Interviewer: The starting design is a 73-residue minibinder against a ubiquitin-hydrolase Zn-finger-containing protein from Actinomycetes, possibly a single domain of it.

The target sequence is: MRPTRRSVMHRLMRPQDLQPQGCEHLLGAPGPEQEPPADGDDPDDLTYCRDCWADGREVWAHLRKCLQCGHVACCDSSPRRHSDAHFKASGHPVMRSVEPGEHWRWCFVDREVG

The starting binder is: QEIEVEISEEEFEEIMYENNIEYDDYSFKMDKSYYDSEGNLNILFQFELKDGRPYLLDIKIPKDVVRYSIIPI

In silico complex, binder last:
Amino acid sequence: MRPTRRSVMHRLMRPQDLQPQGCEHLLGAPGPEQEPPADGDDPDDLTYCRDCWADGREVWAHLRKCLQCGHVACCDSSPRRHSDAHFKASGHPVMRSVEPGEHWRWCFVDREVG
Amino acid sequence: QEIEVEISEEEFEEIMYENNIEYDDYSFKMDKSYYDSEGNLNILFQFELKDGRPYLLDIKIPKDVVRYSIIPI
């Protein structure tokens, strides 16, 4: 009889038991109905990194939107990492993924997903 | 109705391999759960690699199929 195998995660969950949690920045960020519009000419356009475009570049992996000002910028796996650069320039703490099927947010200040 | 989700170390290694992420070690940071607008349960497992790069393992649980994604921030 061998020792039991280790788990990296073990959760028991009921849908009704979930509660919002997060750091002060995540809890203070606007919900889906209060998000700022995307920046630039088209408030609904989530299809390109504004900073890459301004530099004449069209290469990014995935996109994020700042939940304070709507700035749409490329993720940390992209060559330019403009979402992180936006945080460093603006101090705006929280962004979300704008990729289809993704609903998570990130607080750059606390390095916490929410 | 309760939903039980468990990831073994072997499963985690396989997921990382399938996503082409080589690593020596990782550190768990936190996990959170929510239902998305499509009704899937999502479990967000936040971890870091030894060099401090943060990652998110997103576990999507529709009624019939569990899905996994590794997402760099």

How does the binder sit?

Designer: All structures and binding outcomes here are computed predictions, with no experimental measurements behind them. The binder's first strand runs along the target's N-terminal stretch, where binder I3, V5 and I7 make backbone hydrogen bonds with target M13, R11, M9 and V8. Binder D31 adds a salt bridge to target R11.

Toward the target's C-terminus, binder K32 pairs with target E112, and binder E48 with target R111. Binder L44, Q46, P54, L56, I71 and I73 cover a hydrophobic patch formed by target W104, W106 and V113.

Interviewer: Does the first trial, E2D/F45Y, leave the target bound more firmly than the starting design does?

Designer: No, it is predicted to bind just as firmly, so the starting design stays. Binder residue 2 trades target R14 for L12, which binder E4 stops touching. The new tyrosine keeps its packing and hydrogen-bonds to the backbone of target V8, without an evident net benefit.

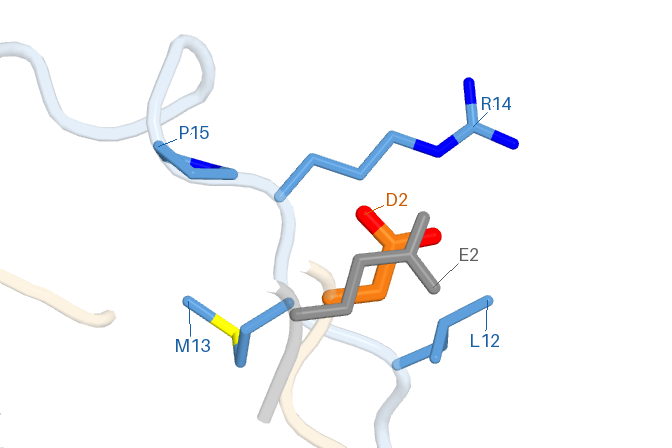
E2D is shown with the old side chain gray, the new one orange, and target L12, M13, R14 and P15 blue. The close-ups each come from a single predicted structure, whose polar contacts are dashed; a bond that most other predictions lack is treated as absent in the text.

Interviewer: Could E4D/Y34W cost the binder some of its grip?

Designer: Yes, the predicted grip loosens. Binder E4 originally hydrogen-bonds to target H10, and binder Y34 rests against target H103. A shorter acid or a bulkier ring might disturb these contacts, but the variant has no reliable pose to check.

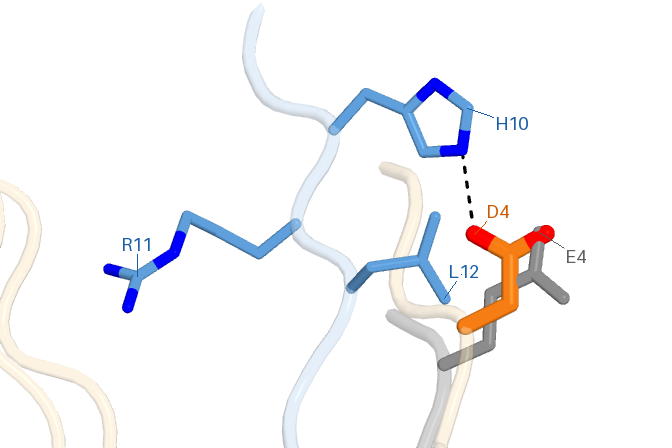
E4D appears beside target H10, R11 and L12.

Interviewer: After I3V/E9R, does the binder attach better?

Designer: No, modelled attachment is about as before. Both original residues hydrogen-bond through their backbones, to target M13 and R6 respectively. Such bonds can survive a side-chain swap, which may explain the tolerance, although this variant's placement is uncertain.

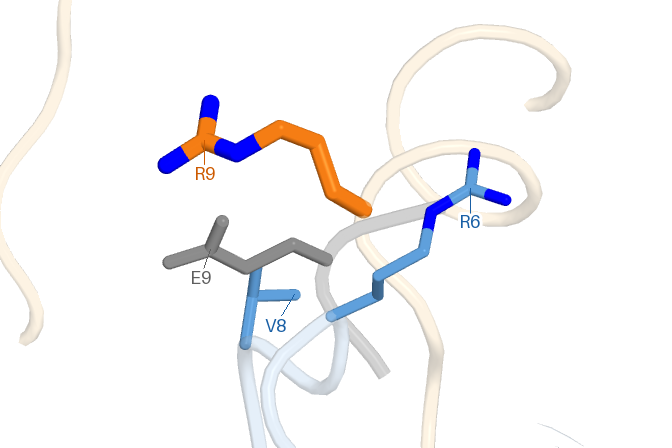
E9R is drawn with target R6 and V8.

Interviewer: Would you keep M30Y/K32I or drop it?

Designer: Drop it; predicted binding suffers. Both original residues touch target E112, and the lysine also hydrogen-bonds to the backbone of target V113. Isoleucine can supply neither that side-chain bond nor a salt bridge. That is a plausible cause, but the pose is unresolved and M30Y may contribute.

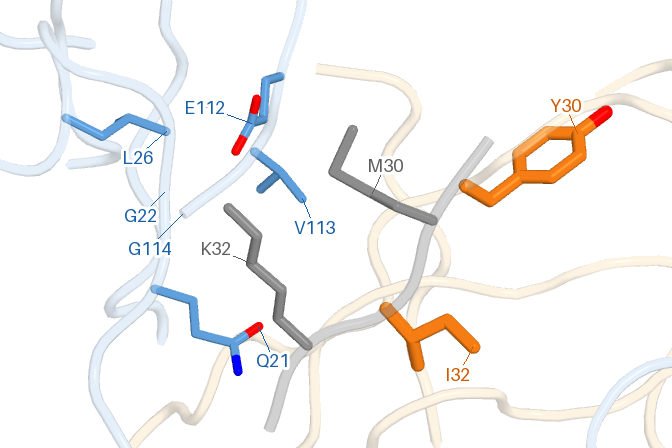
K32I and M30Y are overlaid on the earlier design's pose, near target Q21, E112 and V113.

Interviewer: Is the target held more firmly with Y34L/I73S?

Designer: No, less firmly, according to the prediction. Binder I73 normally lies against target W104 and W106, and a small polar serine would probably cover those rings poorly. The new geometry is uncertain, and the effect of Y34L cannot be separated out.

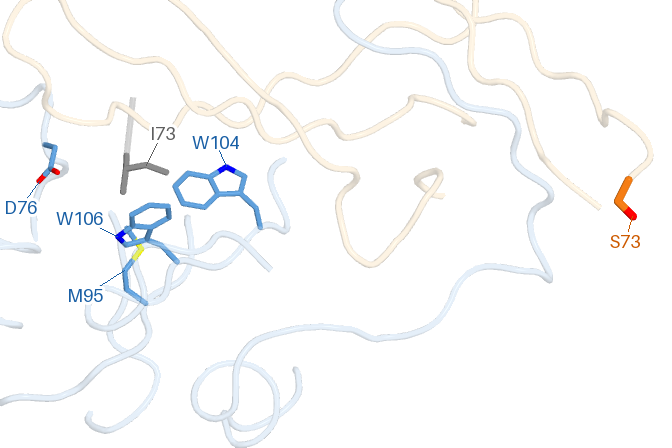
I73S is superimposed on the earlier design's pose, with target D76, M95, W104 and W106.

Interviewer: Might P72N/I73Y weaken the grip?

Designer: Yes, the computed grip loosens. The original pair hydrogen-bonds to target R64 through its backbone, with the proline against target S77. Losing proline's rigidity and enlarging its neighbour could unsettle this tail, though no trustworthy pose confirms it.

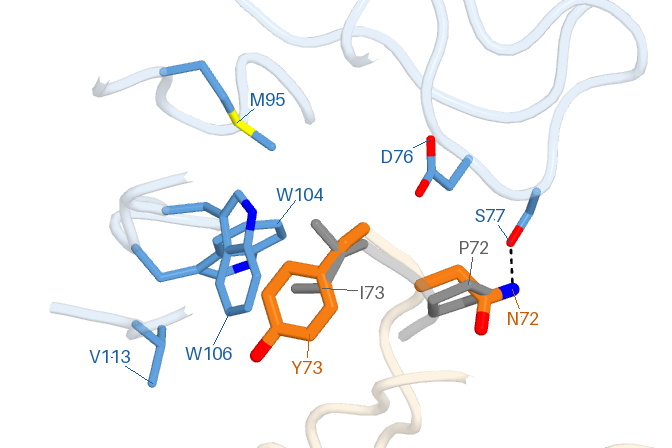
I73Y and P72N appear with target D76, S77, W104 and W106.

Interviewer: Does E4Q/L41M make the binder attach better?

Designer: No, it is expected to attach about as before. Methionine reaches target M13 and L18, which the leucine only grazes. Glutamine still touches target H10 but loses the hydrogen bond there, so gains and losses may cancel.

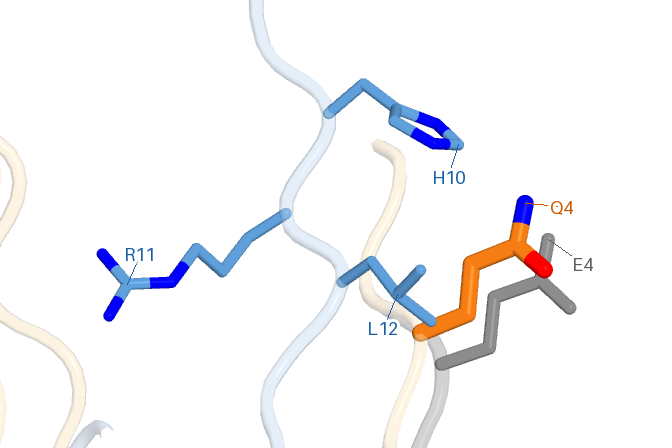
E4Q is shown alongside target H10, R11 and L12.

Interviewer: Is I7V/M30G one to keep or drop?

Designer: Either way; predicted binding doesn't shift, and the starting design remains the best design so far. Valine preserves the backbone bonds and packing with target V8 and M9. Glycine gives up the contact with target E112, suggesting that binder M30 is dispensable.

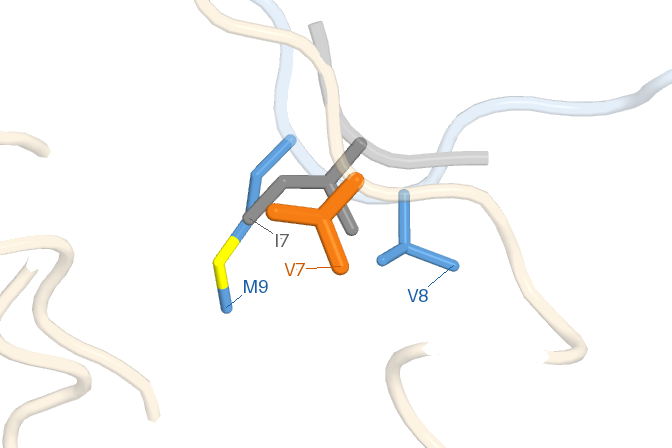
I7V is drawn beside target V8 and M9.

Interviewer: Does Q1E/E4R hold the target more firmly?

Designer: No, just as firmly in the prediction. Binder Q1 only brushes the target to begin with. The variant cannot be placed reliably, but tolerating a charge reversal suggests that the acid at binder position 4 is not essential.

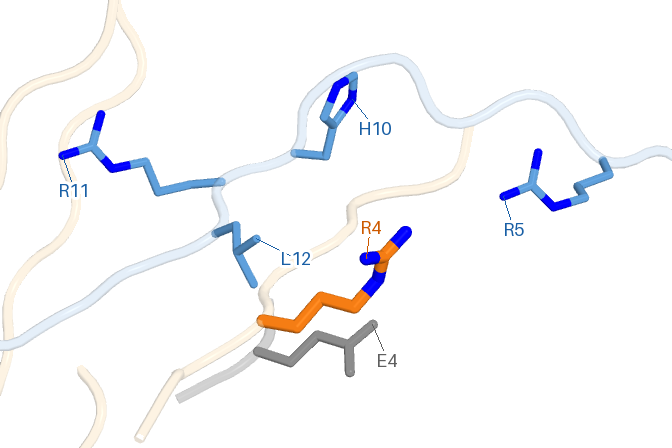
E4R appears with target R5, H10, R11 and L12.

Interviewer: Could the binder lose some grip with E6D/P54F?

Designer: No, the modelled grip stays as before, and neither mutation is carried forward. In the starting design, binder E6 hydrogen-bonds to target S7 and binder P54 touches target W106. The pose is too uncertain to say what their replacements do.

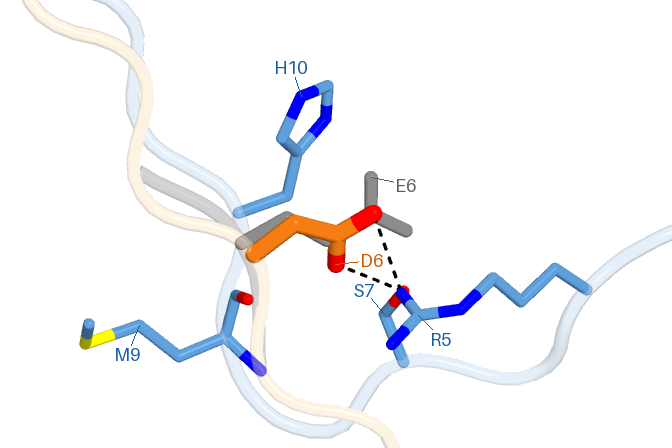
E6D is shown near target R5, S7, M9 and H10.

Interviewer: With Y34I/Y35V, does the binder attach better than before?

Designer: Yes, it is predicted to attach better, and this becomes the best design so far. The tyrosines lie against target H103, P15 and L18, whereas their replacements hardly reach the target. Elsewhere, binder I3, K32 and L44 pick up target P15, Q21 and G114, respectively. Beta-branched residues suit strands and may help the sheet settle, but the local contacts alone don't explain the gain.

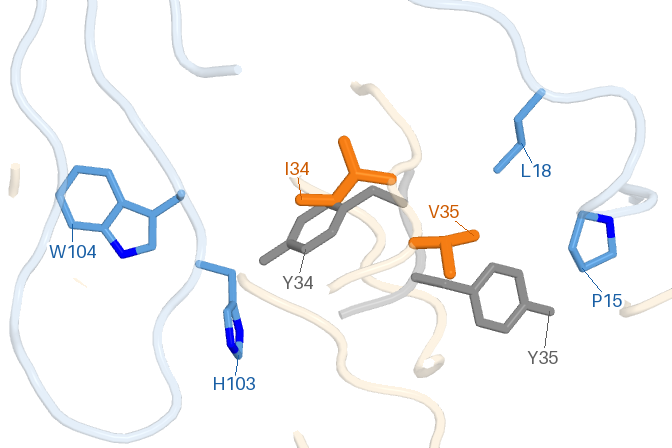
Y34I and Y35V are drawn with target P15, L18, H103 and W104.

Interviewer: Would you keep or drop K32Y/Q46I on that new background?

Designer: Drop it; predicted binding suffers badly. The lysine's salt bridge to target E112 becomes impossible, and isoleucine lacks the amide with which binder Q46 bonds to the backbone of target R111 and V113. Losing both polar anchors is a likely explanation, though there is no dependable pose.

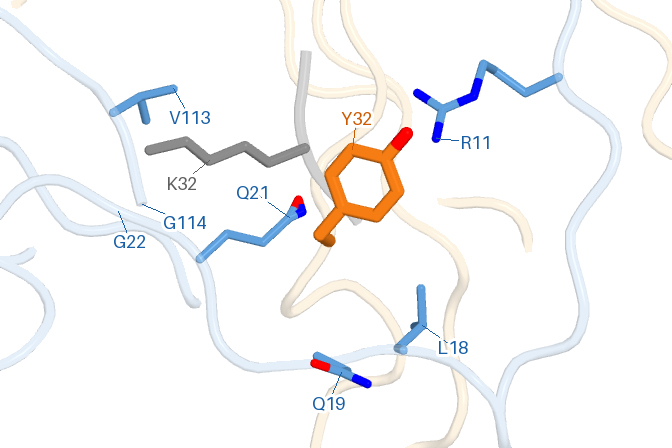
K32Y is laid onto the earlier design's pose, near target Q21, G22, V113 and G114.

Interviewer: Does E6D/I73P bind the target more firmly than the best design so far?

Designer: No, the computed hold is less firm. Aspartate gains a salt bridge to target R5, but proline loses the packing on target W104 and W106 and the backbone bond to target R64. Every replacement of binder I73 has accompanied a setback, which points to that position without isolating it.

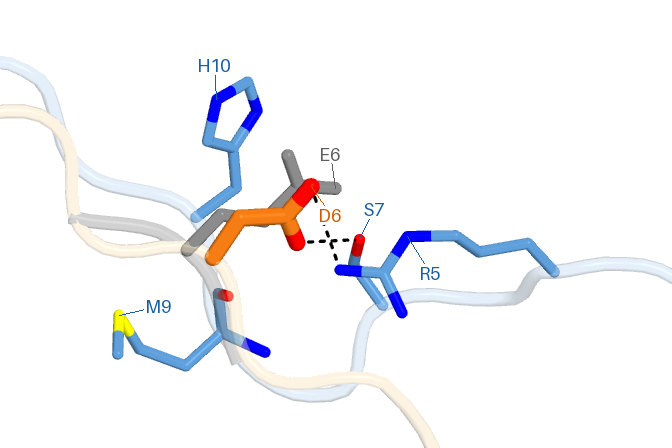
E6D appears alongside target R5, S7, M9 and H10.

Interviewer: Could I3Y/S33I cost some grip?

Designer: No, the predicted grip tightens, and both mutations are carried forward. Tyrosine keeps the backbone bond to target M13 and now lies against that residue as well as target P15. Where serine touches only target L18, isoleucine also reaches target R11 and M13. Together they seem to bury this largely hydrophobic surface better.

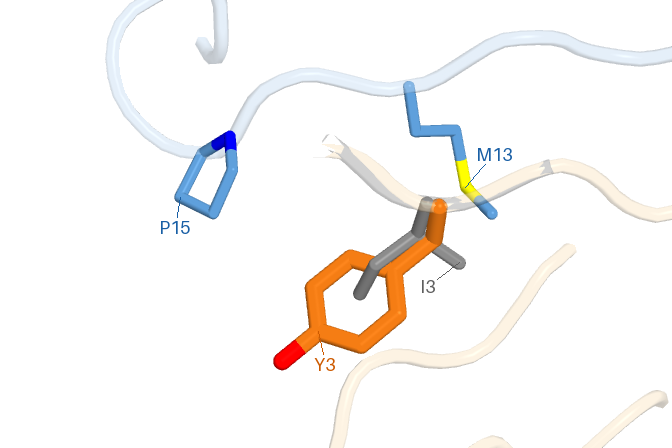
I3Y is shown with target M13 and P15.

Interviewer: Is attachment better after V5I/I43V?

Designer: No, it is modelled about as before, so neither is adopted. Binder position 5 keeps its contacts with target M9 and R11. The smaller residue at binder position 43 retains target M9 but lets go of M13. These conservative swaps appear to be tolerated together.

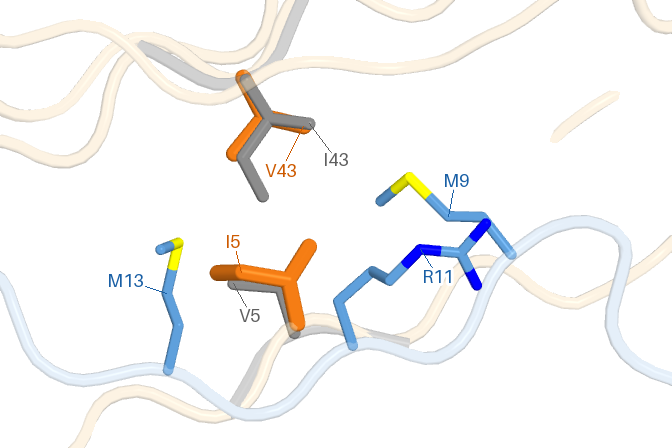
V5I and I43V are drawn near target M9, R11 and M13.

Interviewer: Should Y3V/I33S be kept or dropped?

Designer: Drop it; computed binding suffers. Valine retains the backbone bond but loses the packing against target M13 and P15. Serine hydrogen-bonds to target R11 while losing target L18. This supports the idea that nonpolar coverage matters more here than an added hydrogen bond.

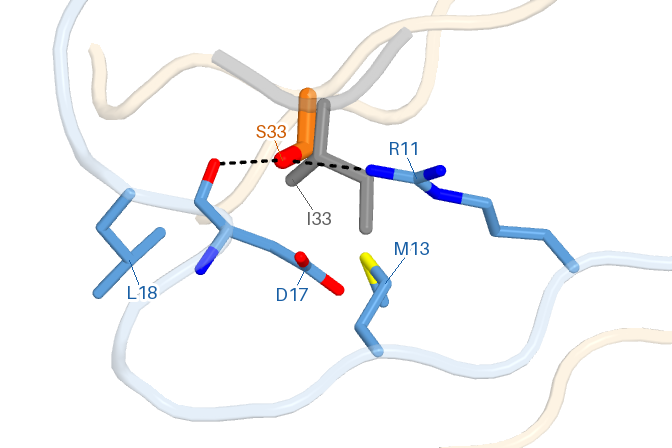
I33S appears beside target R11, M13, D17 and L18.

Interviewer: Does I33M/E48Q leave the target more firmly bound?

Designer: No, it is predicted to be less firmly bound. Methionine keeps target M13 and L18 but no longer touches R11, and neutral glutamine loses the salt bridge to target R111. Either change could be responsible.

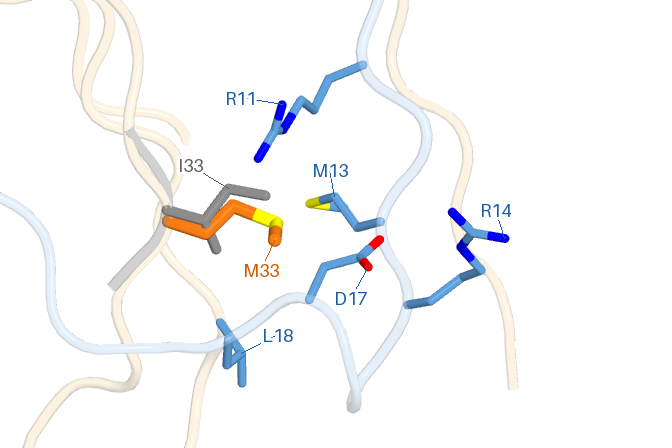
I33M is shown with target R11, M13 and L18.

Interviewer: Might L41I/P54F loosen the binder's grip?

Designer: No, the modelled grip tightens, making this the best design so far. Isoleucine settles against target M13, whereas leucine only skims target L18. Phenylalanine keeps target W106 and adds R111, both suitable partners for an aromatic ring. However, P54F brings no gain alongside E6D on the starting design, so its partner mutation or the background may matter.

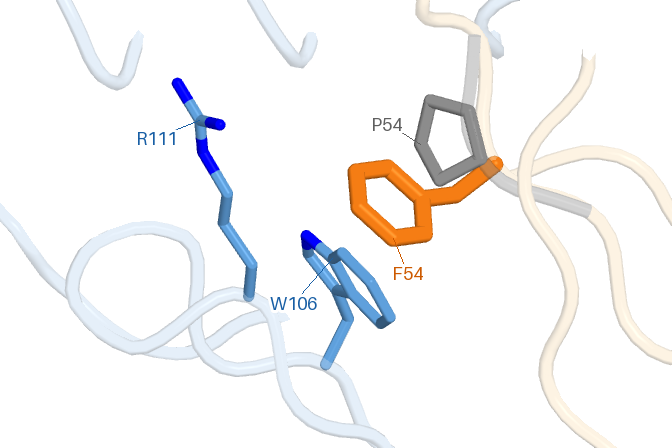
P54F is drawn with target W106 and R111.

Interviewer: Does the binder attach better after K32M/I43V?

Designer: No, it is predicted to attach far less well. Methionine approaches lysine's length but has no charge to pair with target E112. Binder I43 touches target R11 beforehand, and since I43V is tolerated alongside V5I, suspicion falls mainly on K32M. With no reliable pose, that remains an inference.

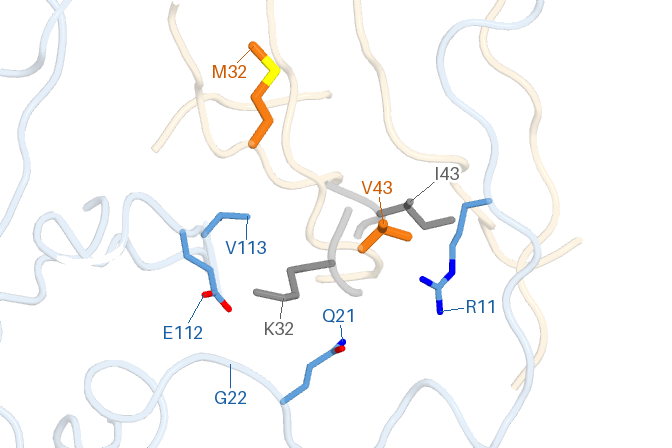
K32M and I43V are overlaid on the earlier design's pose, with target R11, Q21, E112 and V113.

Interviewer: Which design is best overall?

Designer: The one carrying I3Y/S33I/Y34I/Y35V/L41I/P54F. Its predicted binding is far better than the starting design's, and its interface is modelled with confidence.

Its sequence is: QEYEVEISEEEFEEIMYENNIEYDDYSFKMDKIIVDSEGNINILFQFELKDGRFYLLDIKIPKDVVRYSIIPI

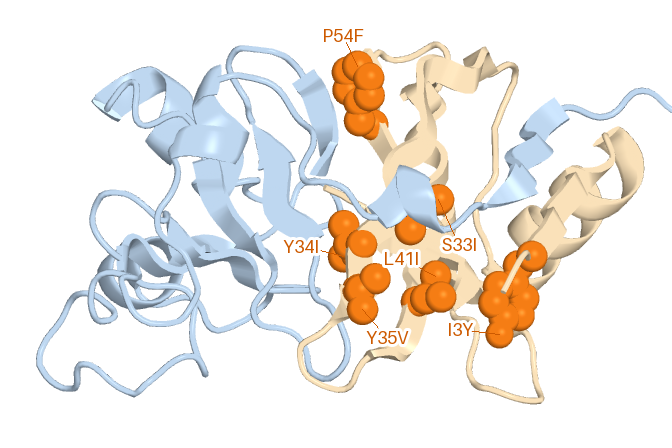
The whole final complex shows the target in pale blue and the binder in pale orange, with side chains that differ from the start as orange spheres.

Interviewer: What does this target want from a binder?

Designer: The predictions favor a strand that pairs with the target's N-terminal stretch through the backbone of binder positions 3, 5 and 7. Around target M13 they favor nonpolar coverage, with tyrosine at binder position 3 and isoleucines at 33 and 41. Beta-branched residues suit binder positions 34 and 35.

At the target's tryptophan patch, they favor isoleucine at binder position 73 and accommodate phenylalanine at 54. Beside it, they favor keeping the polar anchors: binder K32 for target E112, and binder Q46 for the target backbone.

The changes to avoid are removing the charge at binder position 32, remodelling the tail at 72 and 73, and shrinking 3 and 33 together. Because the mutations come in pairs, each single-position preference is an inference from the predictions.